Reading the variants of a minibinder against FliE

The target is the flagellar hook-basal body complex protein FliE from Legionellaceae.

Target sequence: MSDINTVNLINQMKTLAAQAEGIKPDSGLNHASFSSVFQQALNQVNELSQTADSLKTRFEIGDPNVSLGEVMIASQKSNLGFEATLRVRNKLVQAYQDIMNMPV

Starting binder sequence: PSLEEKIEAKLKELVKFIAKETKDVVNELINLLINDEPAYEKYLDQKIEGFKNRVEKRIRETVKEIRELRREAASQ

Structure prediction before any mutation:
């Protein structure tokens, strides 16, 4: 559901460029390219989440090298990264909508 | 290459540019959040607006290039 607008935006951008030059849009511009770019950016957030999970587990089993403070900080970073990703994605969707409405 | 092939190459380069700009702005913003949250909050909208402006400029340039290709083909 959340990726439908992104897919539609890429197709609309292809249509916008094609309208200006009067050719049929080509299937060579596909959704996998956009999804791949955004997924690469999400990998850092995933690493923060994995770090927080690892520290939590190590603390729970008594690893003396892990403090509760470290678990709490890693958890906060993971939450902030997730929130930032959602905010950035939402602002990019709005920017793409503005781009698709630009005069050409 | 044919006119259609030249136009397709221009469109492919446009999509490649937009993908790279998207990756760059997202990576920059996530890195700011992780390393300097006040800068992230301060510059988030400015970074997104810059991204939008660069993409809009590139689209206009691509449209202009395609129109030139069509004009040249029609005069031959």
């Amino acid at each position: 559901m959340s990726d439908i607008n992104t897919v539609n935006l890429i197709n609309q951008m292809k249509t916008l460029a094609a309208q200006a030059e009067g050719i049929k849009p080509d299937s060579g511009l596909n959704h996998a390219s956009f999804s791949s770019v955004f997924q690469q950016a999400l990998n850092q957030v995933n690493e923060l989440s994995q770090t927080a999970d690892s520290l939590k587990t190590r603390f729970e089993i008594g690893d003396p090298n892990v403090s509760l403070g470290e678990v709490m900080i890693a958890s906060q970073k993971s939450n902030l990264g997730f929130e930032a990703t959602l905010r950035v994605r939402n602002k990019l969707v709005q920017a793409y909508q503005d781009i698709m409405n630009m005069p050409v | 290459p044919s006119l259609e092939e030249k136009i397709e190459a221009k469109l492919k380069e446009l999509v490649k540019f937009i993908a790279k700009e998207t990756k760059d702005v997202v990576n920059e913003l996530i890195n700011l959040l992780i390393n300097d949250e006040p800068a992230y909050e301060k510059y988030l909208d400015q970074k997104i607006e810059g991204f939008k402006n660069r993409v809009e400029k590139r689209i206009r340039e691509t449209v202009k290039e395609i129109r030139e290709l069509r004009r040249e083909a029609a005069s031959q």

Every structure and binding effect here is a computer prediction, not a measurement.

The first variant is I7→Q + F51→R. In the starting binder, I7 on helix 1 only grazes FliE's E21 and I23, while F51 on helix 2 rests against its L92, A95 and Y96. The pair ranks far worse, and the starting design remains the parent. No reliable bound structure emerges. Burying a charge in the hydrophobic patch under F51 is the likely problem, though neither mutation is tested alone.

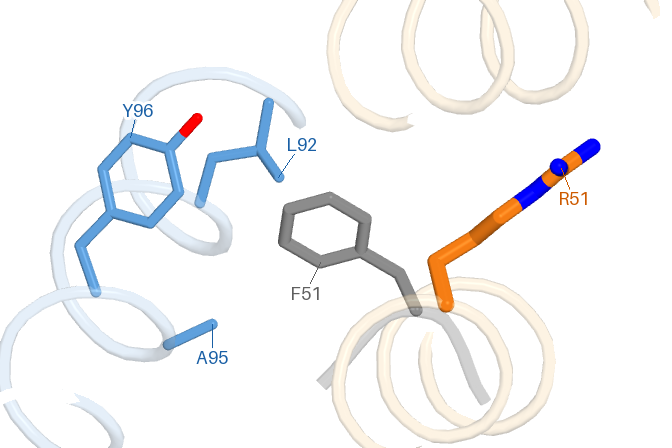
F51→R overlaid on the parent's pose, with the old side chain gray, the new one orange, and target residues L92, A95 and Y96 blue. In every panel, a dashed line is a polar contact in that particular model; the description keeps to bonds found in a majority of the models.

I48→D changes a helix 2 residue that lies against FliE's K91 and L92. The predicted loss is large, and the binder can no longer be placed with confidence. Although aspartate could pair with lysine, this site probably needs a nonpolar side chain to cover the leucine and the lysine's hydrocarbon stem.

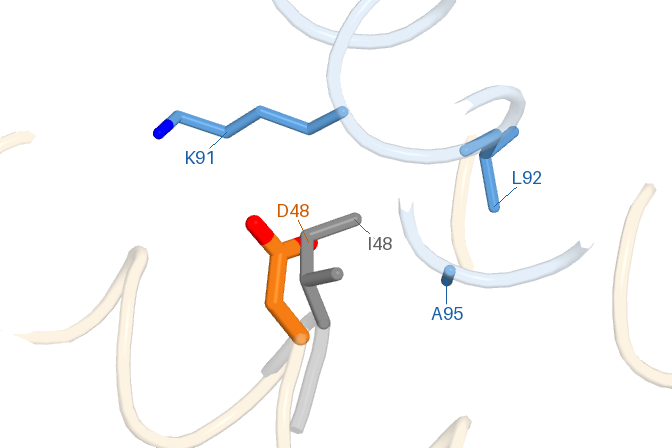
I48→D overlaid on the parent's pose, beside target residues K91, L92 and A95.

L29→M + I66→V alters a helix 1 contact with FliE's V88 and a helix 2 contact with its E21. The ranking hardly moves, so the parent stays. Methionine still reaches V88, apparently an adequate substitute for leucine, while the shorter valine lets go of E21.

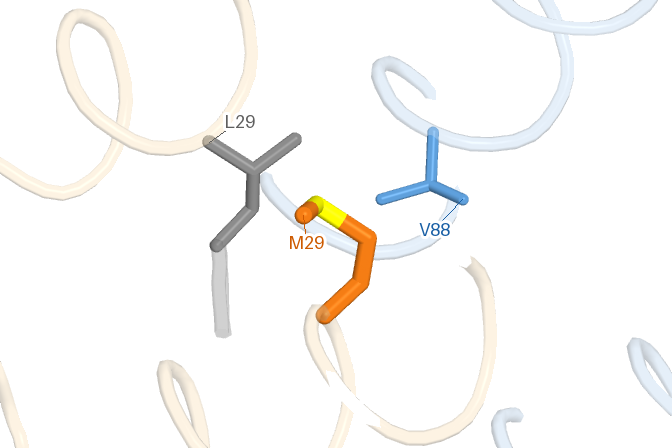
L29→M next to target residue V88.

Next comes L33→K + E56→W. L33 on helix 1 touches FliE's A84, and E56 on helix 2 touches its M102. This variant ranks better and becomes the parent. K33 lies along the target's L80 and A84 and forms a salt bridge with E83, while W56 spreads over D98, I99 and M102. Either mutation could explain the gain.

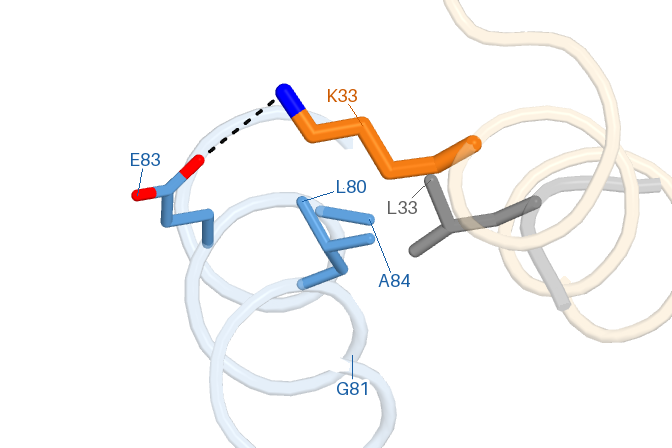
L33→K among target residues L80, G81, E83 and A84.

W56→E returns glutamate to the spot where tryptophan covers FliE's D98, I99 and M102. It is predicted to destabilize the complex severely, leaving no dependable pose. The previous gain therefore seems to rest on position 56, where glutamate offers less nonpolar surface and may be repelled by D98.

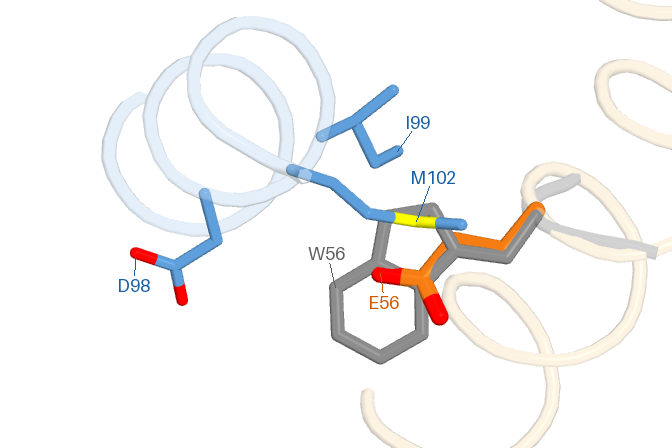
W56→E overlaid on the parent's pose, near target residues D98, I99 and M102.

K33→A trims the lysine that touches FliE's L80 and A84 and pairs with its E83. The result is a predicted gain, and alanine is carried forward. A33 only brushes L80 and A84, while the binder's I34 regains a contact with the target's L48. A small residue may let the helix settle better, and the salt bridge appears dispensable.

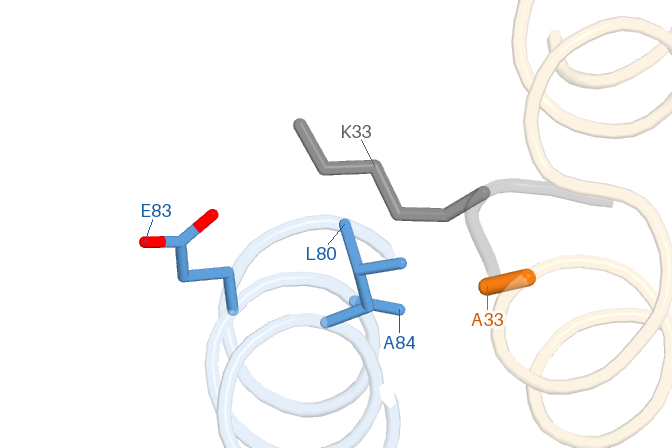
K33→A with target residues L80, E83 and A84.

K23→A shortens a helix 1 lysine resting on FliE's V37. Predicted binding is about the same, and the parent is kept. Alanine scarcely reaches V37, suggesting that this contact contributes little.

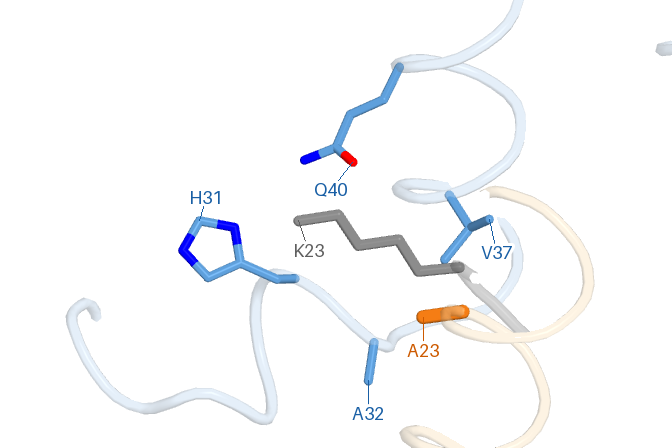
K23→A near target residues H31, A32, V37 and Q40.

K12→W + I34→Y + K52→Y follows. On helix 1, K12 skims FliE's L29, and I34 meets its L48, K77 and G81. On helix 2, K52 lies across the target's A95, D98 and I99, forming a salt bridge with D98. The variant ranks far worse and yields no trustworthy complex. Crowding by the aromatic rings or loss of the charge pair could be responsible.

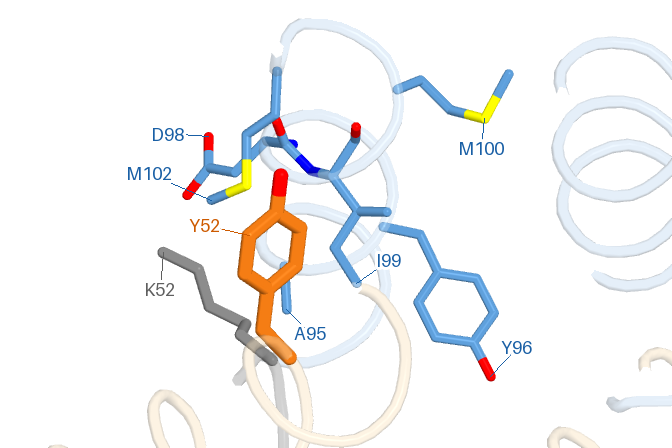
K52→Y overlaid on the parent's pose, with nearby target residues including A95, D98 and I99.

R70→S replaces an arginine late in helix 2 that touches FliE's E21 and I23 and hydrogen-bonds to the E21 backbone. It ranks level with the parent and is not kept. Serine makes no lasting target contact, while the binder's I59 picks up FliE's M13. The arginine's contacts seem either minor or easily offset.

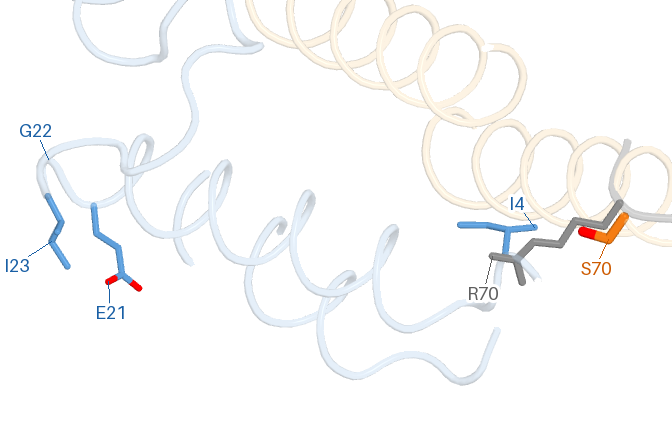
R70→S near target residues I4, E21, G22 and I23.

In V26→M + D45→Q + K52→W, the helix 1 valine sits against FliE's V37 and F38, while D45 and K52 on helix 2 form salt bridges with its K91 and D98, respectively. Together the mutations are predicted to impair binding greatly, and the pose becomes uncertain. Removing both charge pairs is a plausible cause, but the added bulk may also matter.

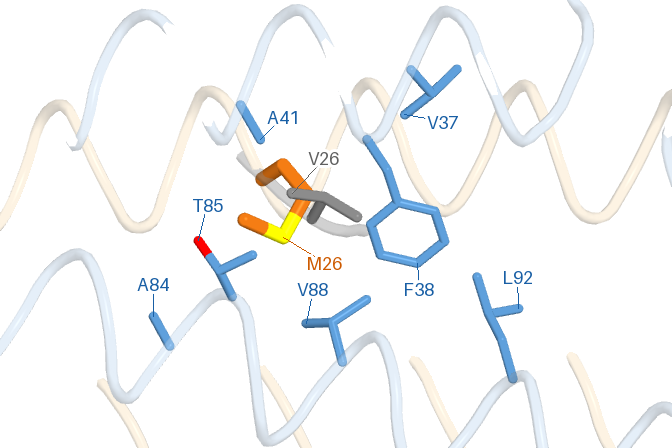
V26→M amid target residues including V37, F38, A41 and V88.

I18→A + I30→F + W56→K changes two helix 1 isoleucines, which touch FliE's M13 and T85 respectively, and the tryptophan now resting on its M102. The combination is predicted to improve binding and becomes the parent. A18 still touches M13, F30 reaches the target's A41, Q44, V45 and G81, and K56 lies on I99 and M102. The ring probably fills space between target helices, and lysine may suit the neighborhood of acidic D98.

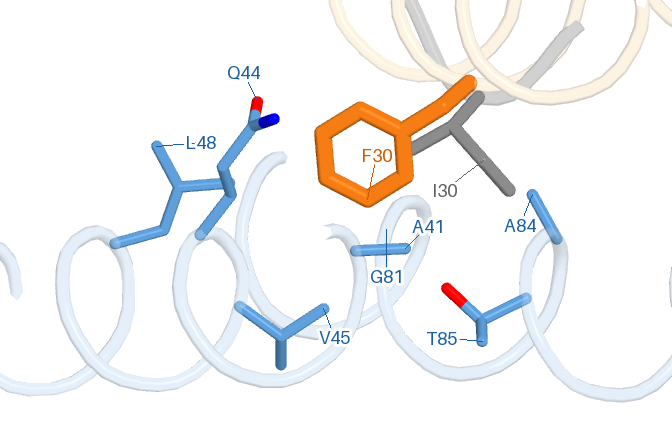
I30→F with target residues including A41, Q44, V45, G81 and T85.

F30→I reverts only the ring that contacts FliE's A41, Q44, V45 and G81. This ranks worse, so phenylalanine stays. Isoleucine meets the target's A84 and T85 instead, and a restored hydrogen bond from the binder's N31 to Q44 does not make up the difference. Phenylalanine thus helps in its own right, probably through its broader reach.

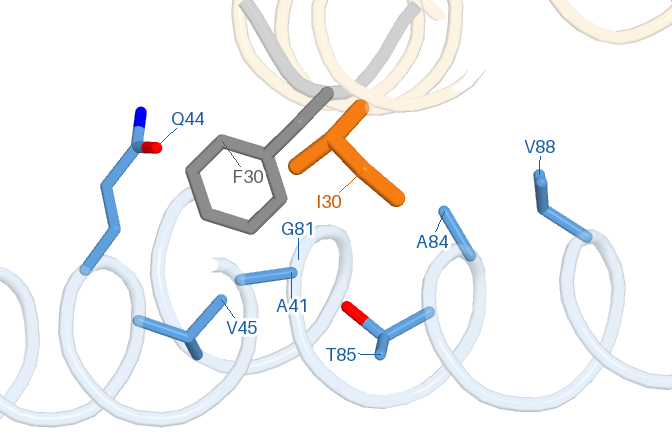
F30→I with target residues including A41, Q44, V45, A84 and T85.

V26→Y + R67→T + R70→Y replaces the valine on FliE's V37 and F38 and two helix 2 arginines that hold its E21, R67 by a salt bridge and R70 through the backbone. There is no clear predicted change, and the parent stands. Y26 reaches the target's V37, A41, T85, V88 and L92. Y70 lies against A20, E21 and I23 and hydrogen-bonds to the A17 backbone, while T67 disengages. The added packing may simply balance what is lost.

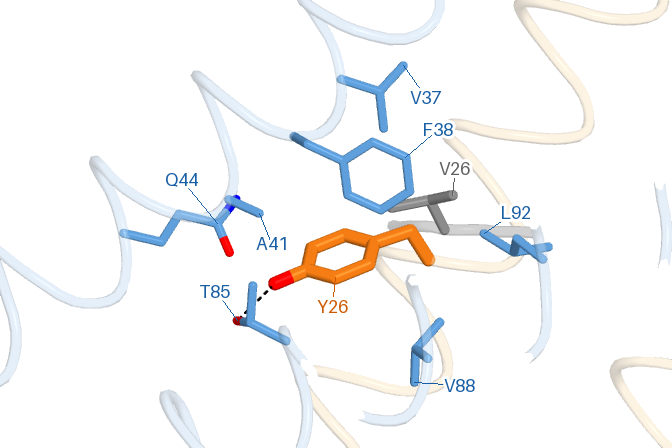
V26→Y among target residues including V37, A41, T85, V88 and L92.

V26→A + E41→S + L44→P changes the same valine and two helix 2 residues: E41, paired with FliE's R87, and L44, lying on its R87 and K91. A large predicted loss follows. A26 makes only glancing contact, and neither S41 nor P44 holds the target. Proline may also disrupt the helix, though its share cannot be separated.

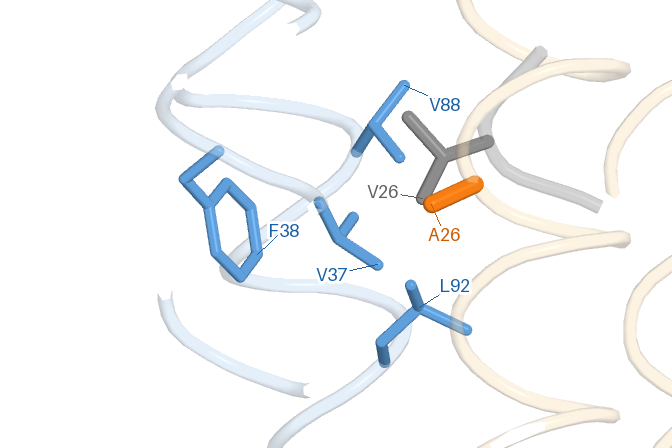
V26→A beside target residues V37, F38, V88 and L92.

I59→M swaps a helix 2 residue touching FliE's M102. The variant ranks alongside the parent and is not adopted. Methionine keeps M102 and adds the target's M13 and I99, so the contacts alone do not explain the flat result.

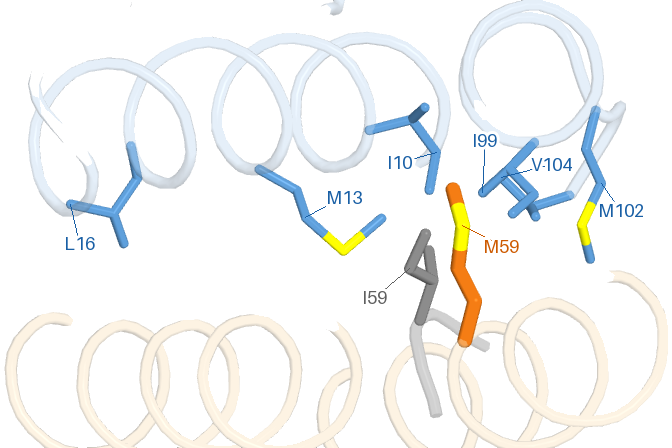
I59→M with target residues including M13, I99 and M102.

Both mutations in Y40→I + R67→Y sit on helix 2, where Y40 rests on FliE's A84 and R67 pairs with its E21. They are predicted to destabilize the complex strongly. I40 just grazes the target's R87, Y67 finds no stable partner, and the binder's I34, E37 and K52 lose packing too. Since R67 was replaced earlier without a net penalty, suspicion falls on losing Y40, although tyrosine at 67 could itself be harmful.

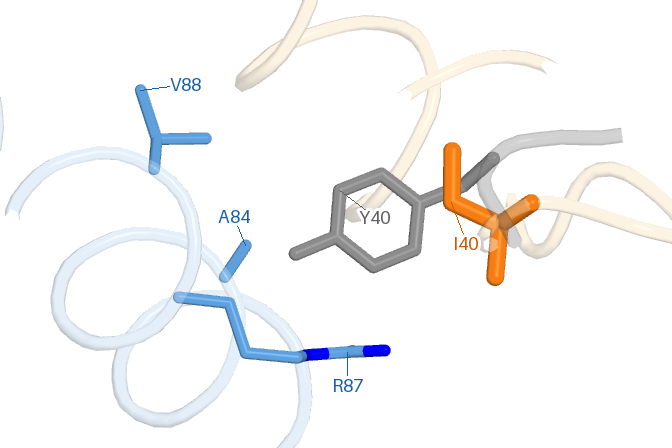
Y40→I near target residues A84, R87 and V88.

K12→F replaces a helix 1 lysine that now leans on FliE's loop residue L29. The ranking is essentially unchanged, and lysine stays. Phenylalanine makes no persistent contact, which suggests that this position matters little.

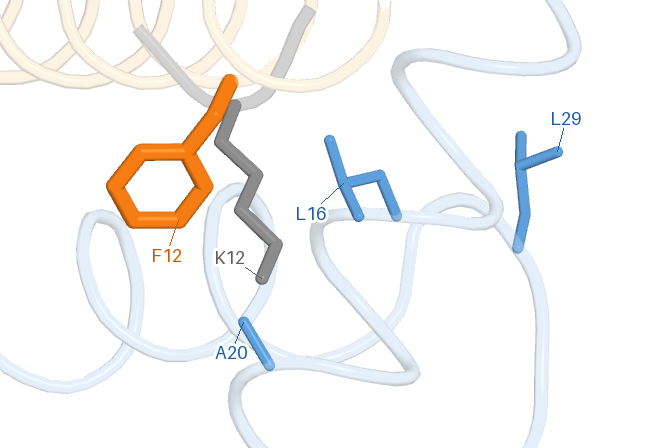
K12→F near target residues L16, A20 and L29.

The best design overall carries I18→A + I30→F + L33→A + E56→K. It ranks far better than the start, and its interface is predicted with confidence.

Final binder sequence: PSLEEKIEAKLKELVKFAAKETKDVVNELFNLAINDEPAYEKYLDQKIEGFKNRVKKRIRETVKEIRELRREAASQ

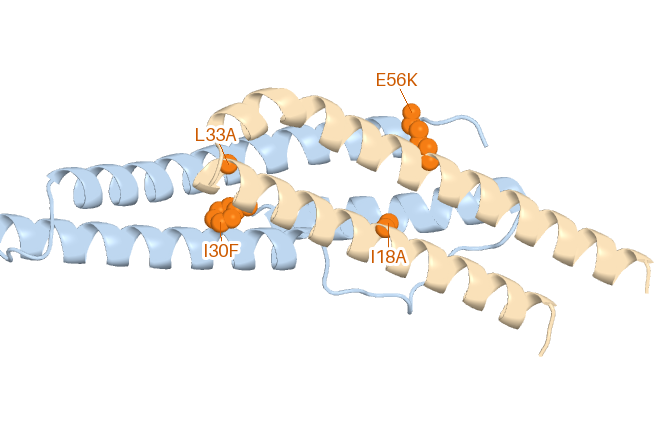
The whole final complex, with FliE pale blue, the binder pale orange, and side chains that differ from the start as orange spheres.

Against FliE, the predictions favor a hydrophobic face spanning both binder helices. On helix 2, nonpolar I48 and F51 cover the target's K91, L92, A95 and Y96, with Y40 and L44 probably extending that surface. On helix 1, phenylalanine is preferred to isoleucine at 30, and small alanine to lysine at 33. V26 and L29 add nonpolar packing, with apparent room for tyrosine and methionine, respectively.

Around this face, the favored design matches charges: binder E41, D45 and K52 pair with target R87, K91 and D98, though none is tested alone. Position 56 does well with tryptophan or lysine lying against FliE's M102, while binder positions 12, 23, 59, 66 and 70 tolerate the replacements tried. The predictions argue against acidic residues at 48 and 56 and, less directly, against arginine at 51, aromatics at 52, isoleucine at 40 and proline within helix 2.